The binder covers a surface of the ribonuclease P protein component made up of a helix with an exposed tyrosine, the neighbouring strands, and a short basic stretch.

Target sequence: MKNTLGKLERLKSKKLIEKLYAEGSSVKSFPLRMMFIQTTHTSKFPCQIGVSVAKRNYKLAVDRNRLKRLMRETYRLQKEIVYNNLEEPYVFMISYIGREEIKYEELYLKMEKLLNIFIAAIKKTTDEKSQA

Starting minibinder, 75 residues: SDHEWFKSLKKKYSNKEIKEIVNERFGGLSIEEITLKMAKDFGKEFGFDIDEKDEEWILLKKVINKNLVEVFESN

Predicted starting complex, target first:
């Protein structure tokens, strides 16, 4: 499997970000939190992803950028968790809300857990719509 | 967060009812002041930088303000 995270898989549209902020739901697995929404987008991929790290928790830009790269990498290597379970297109933003440095191996496991929680949450919502 | 709480109200109540509930919770504040409070609360939760020159912060406030205005001026 090609473990890339291409341009069409990254969340960049202001309109989609606006919709995410206005209507999105969230799940968390400390130190990660995800905001997500089911919405059509122009990409052929099942979803688009953004990552964020607050300046107040990480004052040096080099540290924030390193953490963002690690977040993208750990998602990229595990994106099949999402792609294999989505029946509808999604957009999401994953935020690092911890204050302490995290090692790659721990971030990998926390990302895996977060993605599984997300899949469980949307499967619950899909079941409720089908029964309505 | 107050923004997530506000979104949940839209699932249960009419705009007129939501206006009353929001006014009870934030009584004495303008829509602009409520927007700022909701944006700050939400921004802390999701790691937004509170900076009037930050495009993501500006966009967040715009979205929250629009949703409040739609409720308060729906009549």
């Amino acid at each position: 499997m090609k473990n890339t995270l291409g341009k069409l898989e990254r969340l960049k549209s202001k309109k989609l970000i606006e919709k995410l902020y206005a209507e999105g739901s969230s799940v968390k697995s400390f130190p990660l939190r995800m905001m997500f929404i089911q919405t059509t987008h122009t990409s052929k991929f099942p979803c688009q992803i953004g990552v964020s790290v607050a300046k107040r928790n990480y004052k040096l830009a080099v540290d924030r950028n390193r953490l963002k790269r690690l977040m993208r990498e750990t998602y990229r290597l595990q994106k099949e968790i999402v792609y294999n379970n989505l029946e509808e297109p999604y957009v999401f933003m994953i935020s690092y809300i911890g204050r302490e440095e995290i090692k790659y191996e721990e971030l990998y496991l926390k990302m895996e857990k977060l993605l599984n929680i997300f899949i469980a949450a949307i499967k619950k919502t899909t079941d409720e719509k089908s029964q309505a | 967060s107050d923004h997530e709480w506000f979104k949940s109200l839209k699932k249960k109540y009419s705009n007129k009812e939501i206006k009353e509930i929001v006014n009870e919770r934030f009584g004495g504040l303008s829509i602009e002041e409520i927007t700022l409070k909701m944006a700050k609360d939400f921004g802390k939760e999701f790691g937004f930088d509170i900076d009037e020159k930050d495009e993501e912060w500006i966009l967040l406030k715009k979205v929250i303000n629009k949703n409040l205005v739609e409720v308060f001026e729906s009549n």

All structures and binding effects here are computed predictions, not experimental findings.

Initially, the binder's helix 4 lies against target I17, E18, Y21 and A22, while helix 1 reaches target E23, G24 and S26. Helix 3 and the following loop meet target R33, M35, K55 and R56. Each variant is built on and compared with the incumbent, the best design so far. Residues belong to the binder unless marked as the target's.

## Variant 1

H3L/K7E/L60F/V63I is predicted to be damaging. In the incumbent, L60 and V63 both rest on target Y21, and K7 lies against target E23. Larger side chains may crowd the tyrosine, and E7 may repel the target glutamate, but no reliable pose emerges to check either idea.

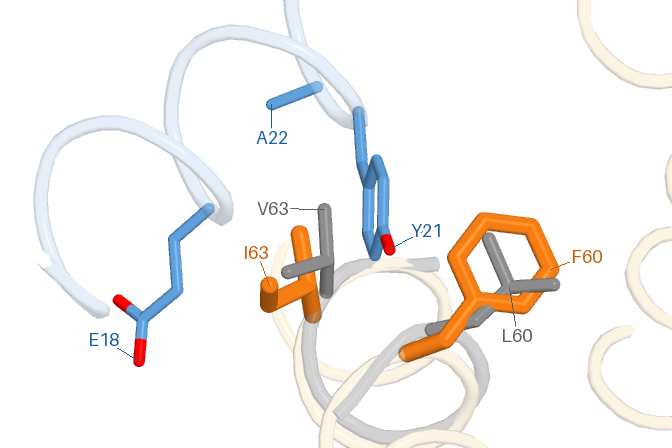
V63I and L60F, overlaid on the earlier pose near target E18, Y21 and A22, with old side chains gray, new ones orange and target residues blue. The close-ups each come from a single predicted structure, whose polar contacts are dashed; the discussion ignores those that don't recur across predictions.

## Variant 2

The prediction for K7E/G27K/D49E is damaging. K7 and D49 originally hydrogen-bond to the backbone of target G24 and K55, respectively. Glutamate cannot replace lysine as a donor, and may be too long at position 49, though the variant's placement is uncertain.

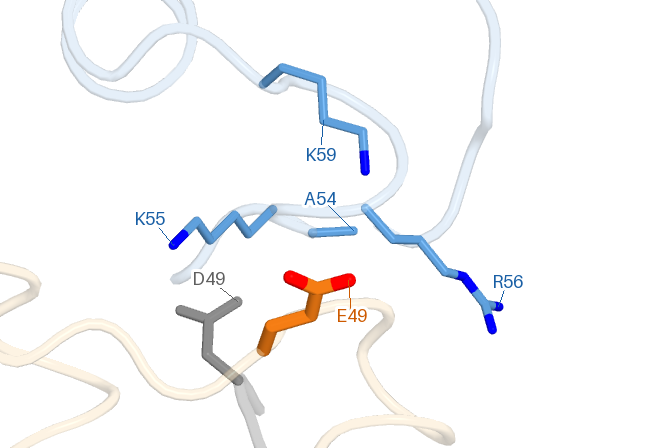
D49E beside target A54, K55, R56 and K59.

## Variant 3

N23S/R25K/E45I/E70K is modelled as damaging. Of the replaced residues, only E45 steadily touches the target, through a salt bridge and packing with target R33. Isoleucine cannot pair with that charge, a plausible cause, although the new contacts are unresolved.

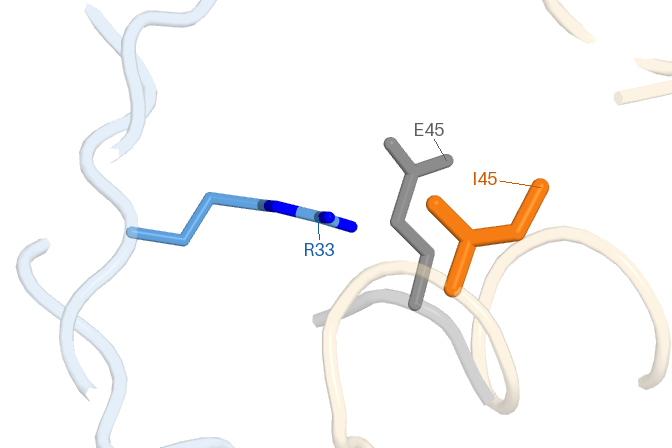
E45I next to target R33.

## Variant 4

L9A/N65T/N67S is predicted to be tolerated, performing about like the starting design, which remains the incumbent. Positions 9 and 65 have no lasting target contact before or after. N67's faint touch on target A22 disappears, as does E4's hydrogen bond to target S26, suggesting neither matters much.

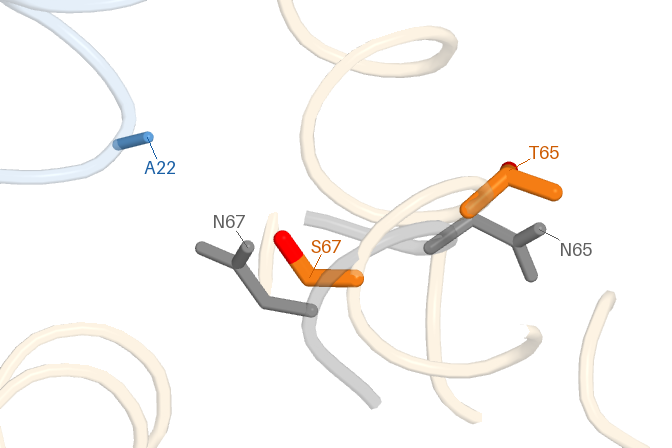
N67S and N65T, shown with target A22.

## Variant 5

E45I/F48E/L59I/N67R is expected to be damaging. The complex cannot be modelled with confidence. Likely liabilities include removing the charge that pairs with target R33, putting a carboxylate where F48 meets target Y21, and reshaping L59 against the target helix.

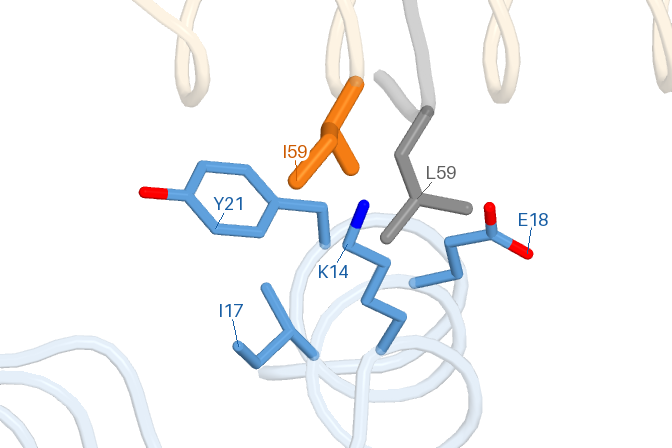
L59I among target K14, I17, E18 and Y21.

## Variant 6

For F42W/K44D/E55Q/N67V, the computed effect is damaging. F42 normally sits on target M35, where tryptophan may be too bulky. K44 bonds to target R56 through its backbone, which aspartate could also do. Without a dependable pose, the cause stays open.

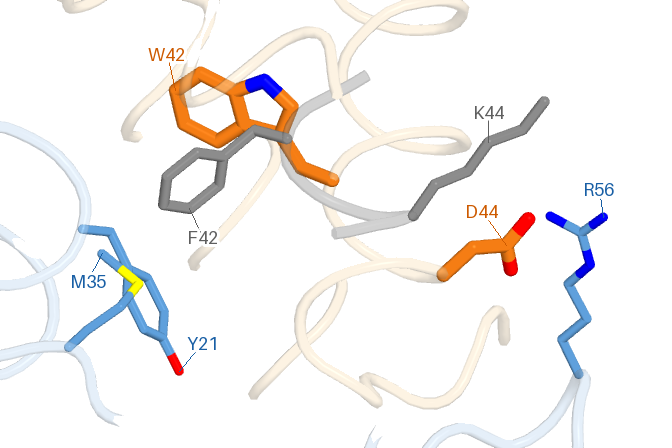
K44D and F42W with target Y21, M35 and R56.

## Variant 7

E4A/K44N/E55T/L59F is predicted to be damaging. L59 nestles among target I17, E18 and Y21, a space that may not suit a rigid aromatic ring. Alanine also lacks the carboxylate that E4 offers target S26. How this variant would sit is unclear.

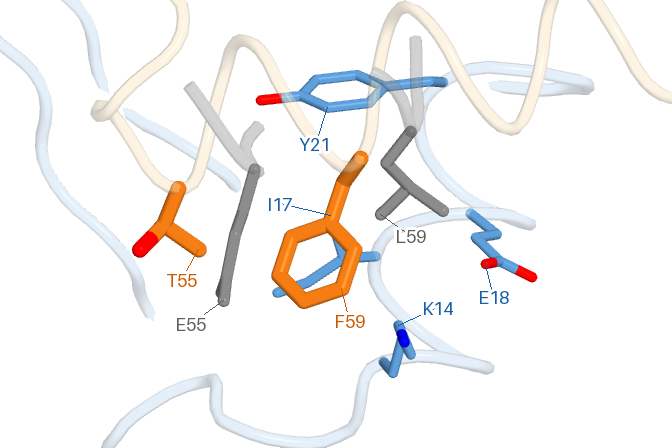
L59F and E55T near target K14, I17, E18 and Y21.

## Variant 8

H3Y/K7R/E56Q/N67Q is predicted to be strongly advantageous and becomes the incumbent. Where H3 only grazes the target helix, Y3 hydrogen-bonds to the backbone of target Y21. R7 keeps lysine's bond to the backbone of target G24 and adds one to that of target A22. Q56 turns a marginal contact with target Y21 into a hydrogen bond. Q67 still only brushes target A22, and E4's bond to target S26 is lost.

A helix's C-terminal end exposes backbone carbonyls, so long donors such as tyrosine and arginine probably suit this spot. The four mutations arrive together, however, and none can take sole credit.

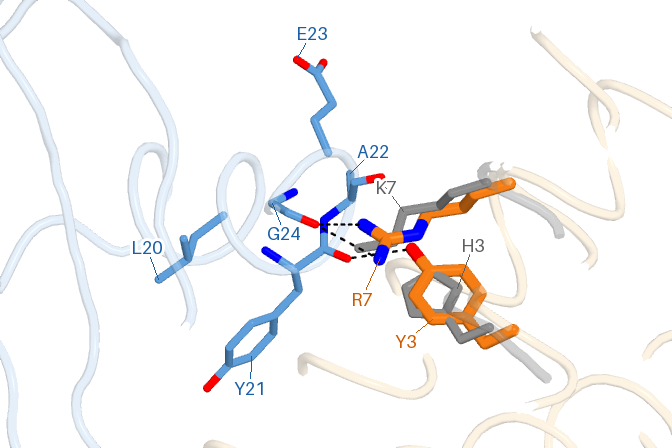
K7R and H3Y alongside target L20 through G24.

## Variant 9

Modelling finds E4R/E45R/F46Y/K62R severely damaging. No trustworthy pose results, but E45R puts a positive charge where target R33 previously has an acidic partner. F46Y also adds a hydroxyl to a ring fitted among target S26, R33 and M35, where room may be short.

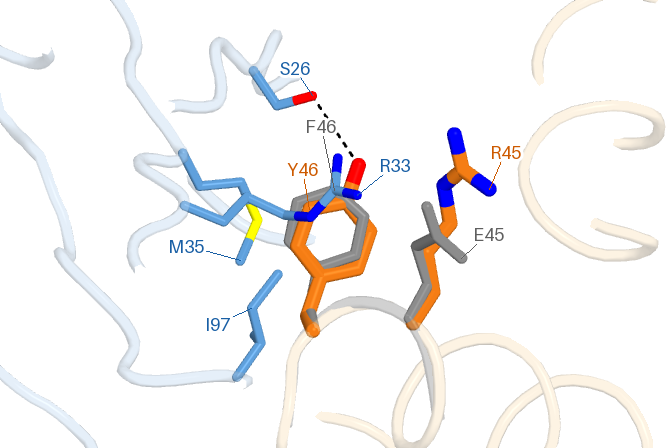
F46Y and E45R with target S26, R33, M35 and I97.

## Variant 10

Y3L/R7Y/F42Y/K44Q is expected to be strongly damaging. Leucine has no donor for the backbone of target Y21, and tyrosine is unlikely to bridge target A22 and G24 as arginine does. This reading rests on the incumbent's contacts, since the variant's are undetermined.

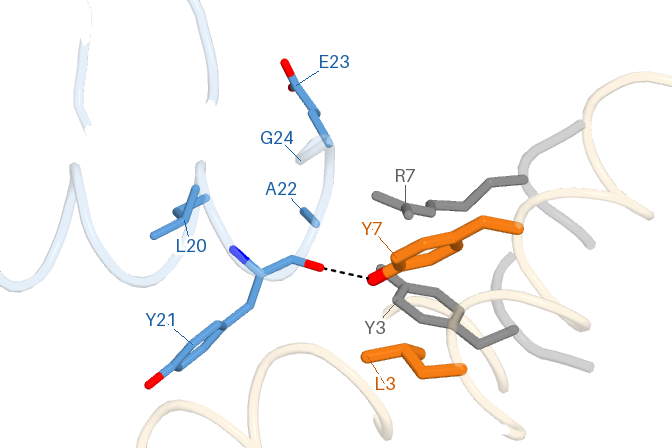
R7Y and Y3L beside target L20 through G24.

## Variant 11

With Y3V/R7K/K44R/D49A, the prediction is heavily damaging. V3 loses steady contact, and K7 bonds to target G24 but not target A22. R44 only skims target R56. A49 still touches target K55 but lacks aspartate's bonds to the backbone of target K55 and R56, and F46's backbone bond to target S95 also goes. Hydrogen bonding thus thins in separate patches, which probably explains the large effect.

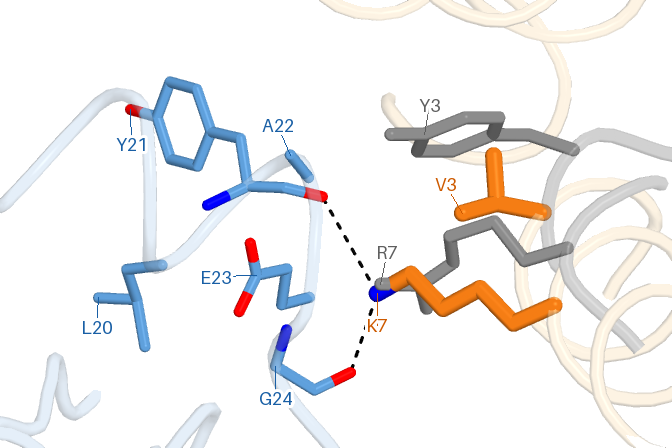
R7K and Y3V near target L20 through G24.

## Variant 12

I21E/K37I/F48L is computed to be damaging. Positions 21 and 37 stay off the interface. L48 retains little of phenylalanine's contact with target Y21 and loses the backbone bond to target R56. D49 lets go of target A54 and K55 and leans on target R56, while R7 gains contact with target E23. The loop seems to shift, but any of the three mutations could be responsible.

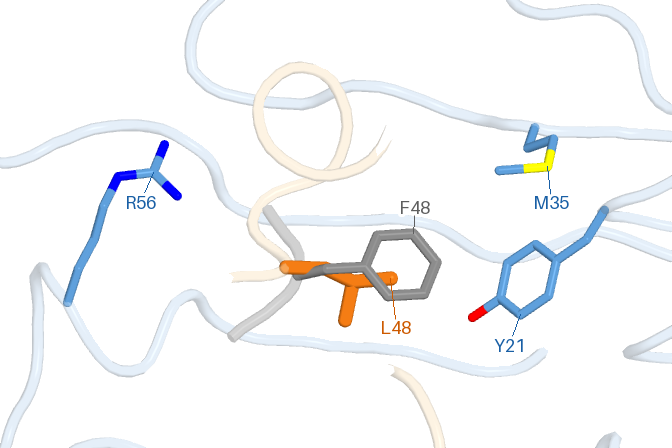
F48L with target Y21, M35 and R56.

## Variant 13

R7E/M38K/L59E/V63Y is predicted to be severely damaging. The binder finds no convincing placement. E7 cannot donate arginine's hydrogen bonds, E59 brings negative charge to a packing site beside target E18, and Y63 may overfill valine's place on the target helix.

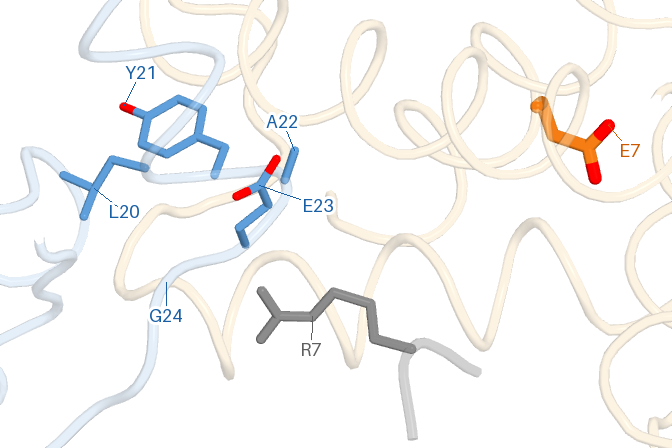
R7E, superimposed on the earlier pose, with target L20 through G24.

## Variant 14

E24K/G43A/F48L is predicted to be advantageous and takes over as incumbent. A43 makes a backbone hydrogen bond to target R56, which glycine hardly reaches. This time L48 preserves both the packing against target Y21 and the backbone bond to target R56. K44 now also rests against target R56, and G47's backbone bonds to target S52, while K24 stays off the interface.

Alanine favors helices more than glycine does, so it may steady helix 3 and the following loop. F48L appears in both a gain and a loss, leaving its own contribution unknown.

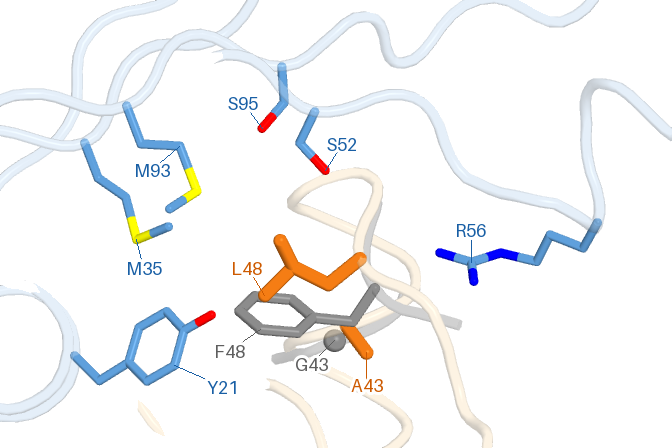
F48L and G43A amid target Y21, M35, S52, R56, M93 and S95.

## Variant 15

The modelled effect of R7K/K37L/A43G/L48Q is strongly damaging. K7 bonds to the backbone of target Y21 instead of target A22 and G24. G43 loses its hold on target R56, and polar Q48 scarcely meets target Y21. The bonds from G47 to target S52 and from Q56 to target Y21 vanish too. New contacts between D49 and target R56, including a salt bridge, apparently cannot compensate.

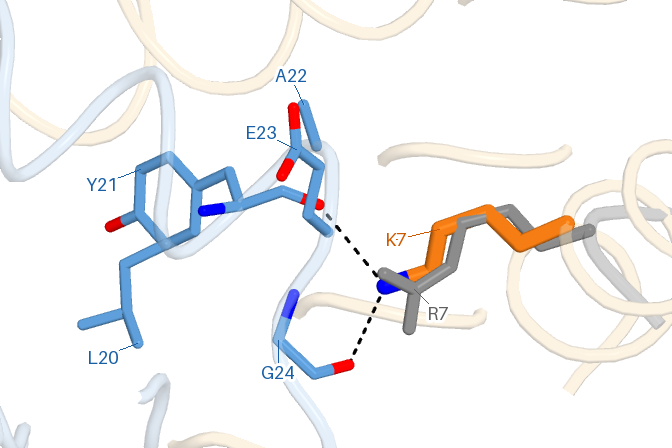
R7K next to target L20 through G24.

## Variant 16

Y3L/R7E/G47D is expected to be highly damaging. It removes helix 1's donors to the backbone of target Y21, A22 and G24. G47, bonded to target S52, may also need a conformation that aspartate adopts less easily, but the structure is too uncertain to tell.

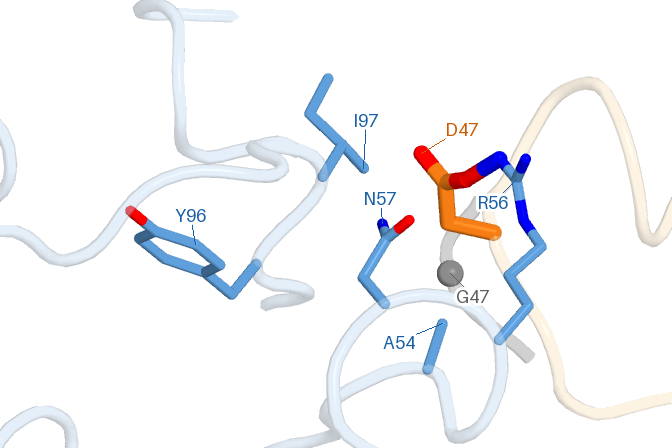
G47D among target A54, R56, N57, Y96 and I97.

## Variant 17

F42Y/E45N/D51A/L59V comes out as damaging in the prediction. N45 trades the salt bridge with target R33 for a backbone hydrogen bond, and A51 gives up the salt bridge with target K55. Y42 still lies on target M35, while V59 touches target K14, E18 and Y21 but no longer target I17. G47 gains a backbone bond to target A54 as A43 loses its own to target R56. The missing charge pairs are a plausible cause, though not an isolated one.

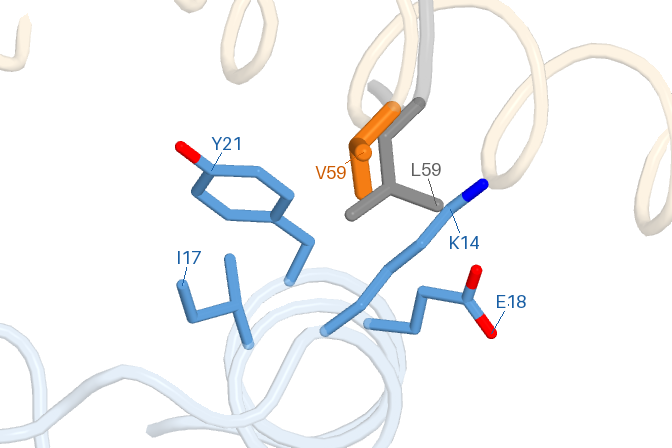
L59V against target K14, I17, E18 and Y21.

## The resulting design

Variant 14 is the best overall, predicted to be strongly advantageous over the start. It carries H3Y/K7R/E24K/G43A/F48L/E56Q/N67Q.

Final sequence: SDYEWFRSLKKKYSNKEIKEIVNKRFGGLSIEEITLKMAKDFAKEFGLDIDEKDEQWILLKKVINKQLVEVFESN

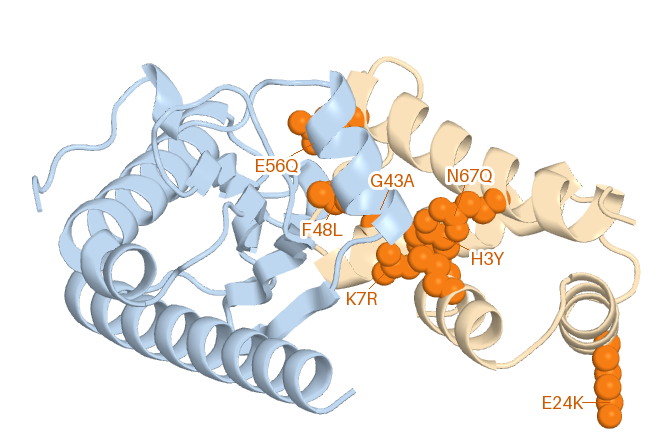
The final complex, with the target pale blue, the binder pale orange and side chains that differ from the start as orange spheres.

## What this target wants

Because mutations always come in groups here, individual preferences are inferences. Around the end of the target helix, the predictions favor hydrogen-bond donors: Y3, R7 and Q67 reach the backbone of target Y21, A22 and G24, and Q56 bonds to target Y21. Moderately sized hydrophobic residues, L48, L59, L60 and V63, surround that same tyrosine.

Over the strands, the favored design places F42 and F46 on target M35 and pairs acidic E45 with target R33. The backbone of the segment from A43 to L48 bonds to target S52, R56 and S95, so its shape probably matters, with small residues at 43 and 47. Acidic D49 and D51 engage target K55.

The predictions argue against combinations that put glutamate at 7, aliphatic residues at 3 or polar ones at 48, remove the acid at 45, or replace D49 or L59.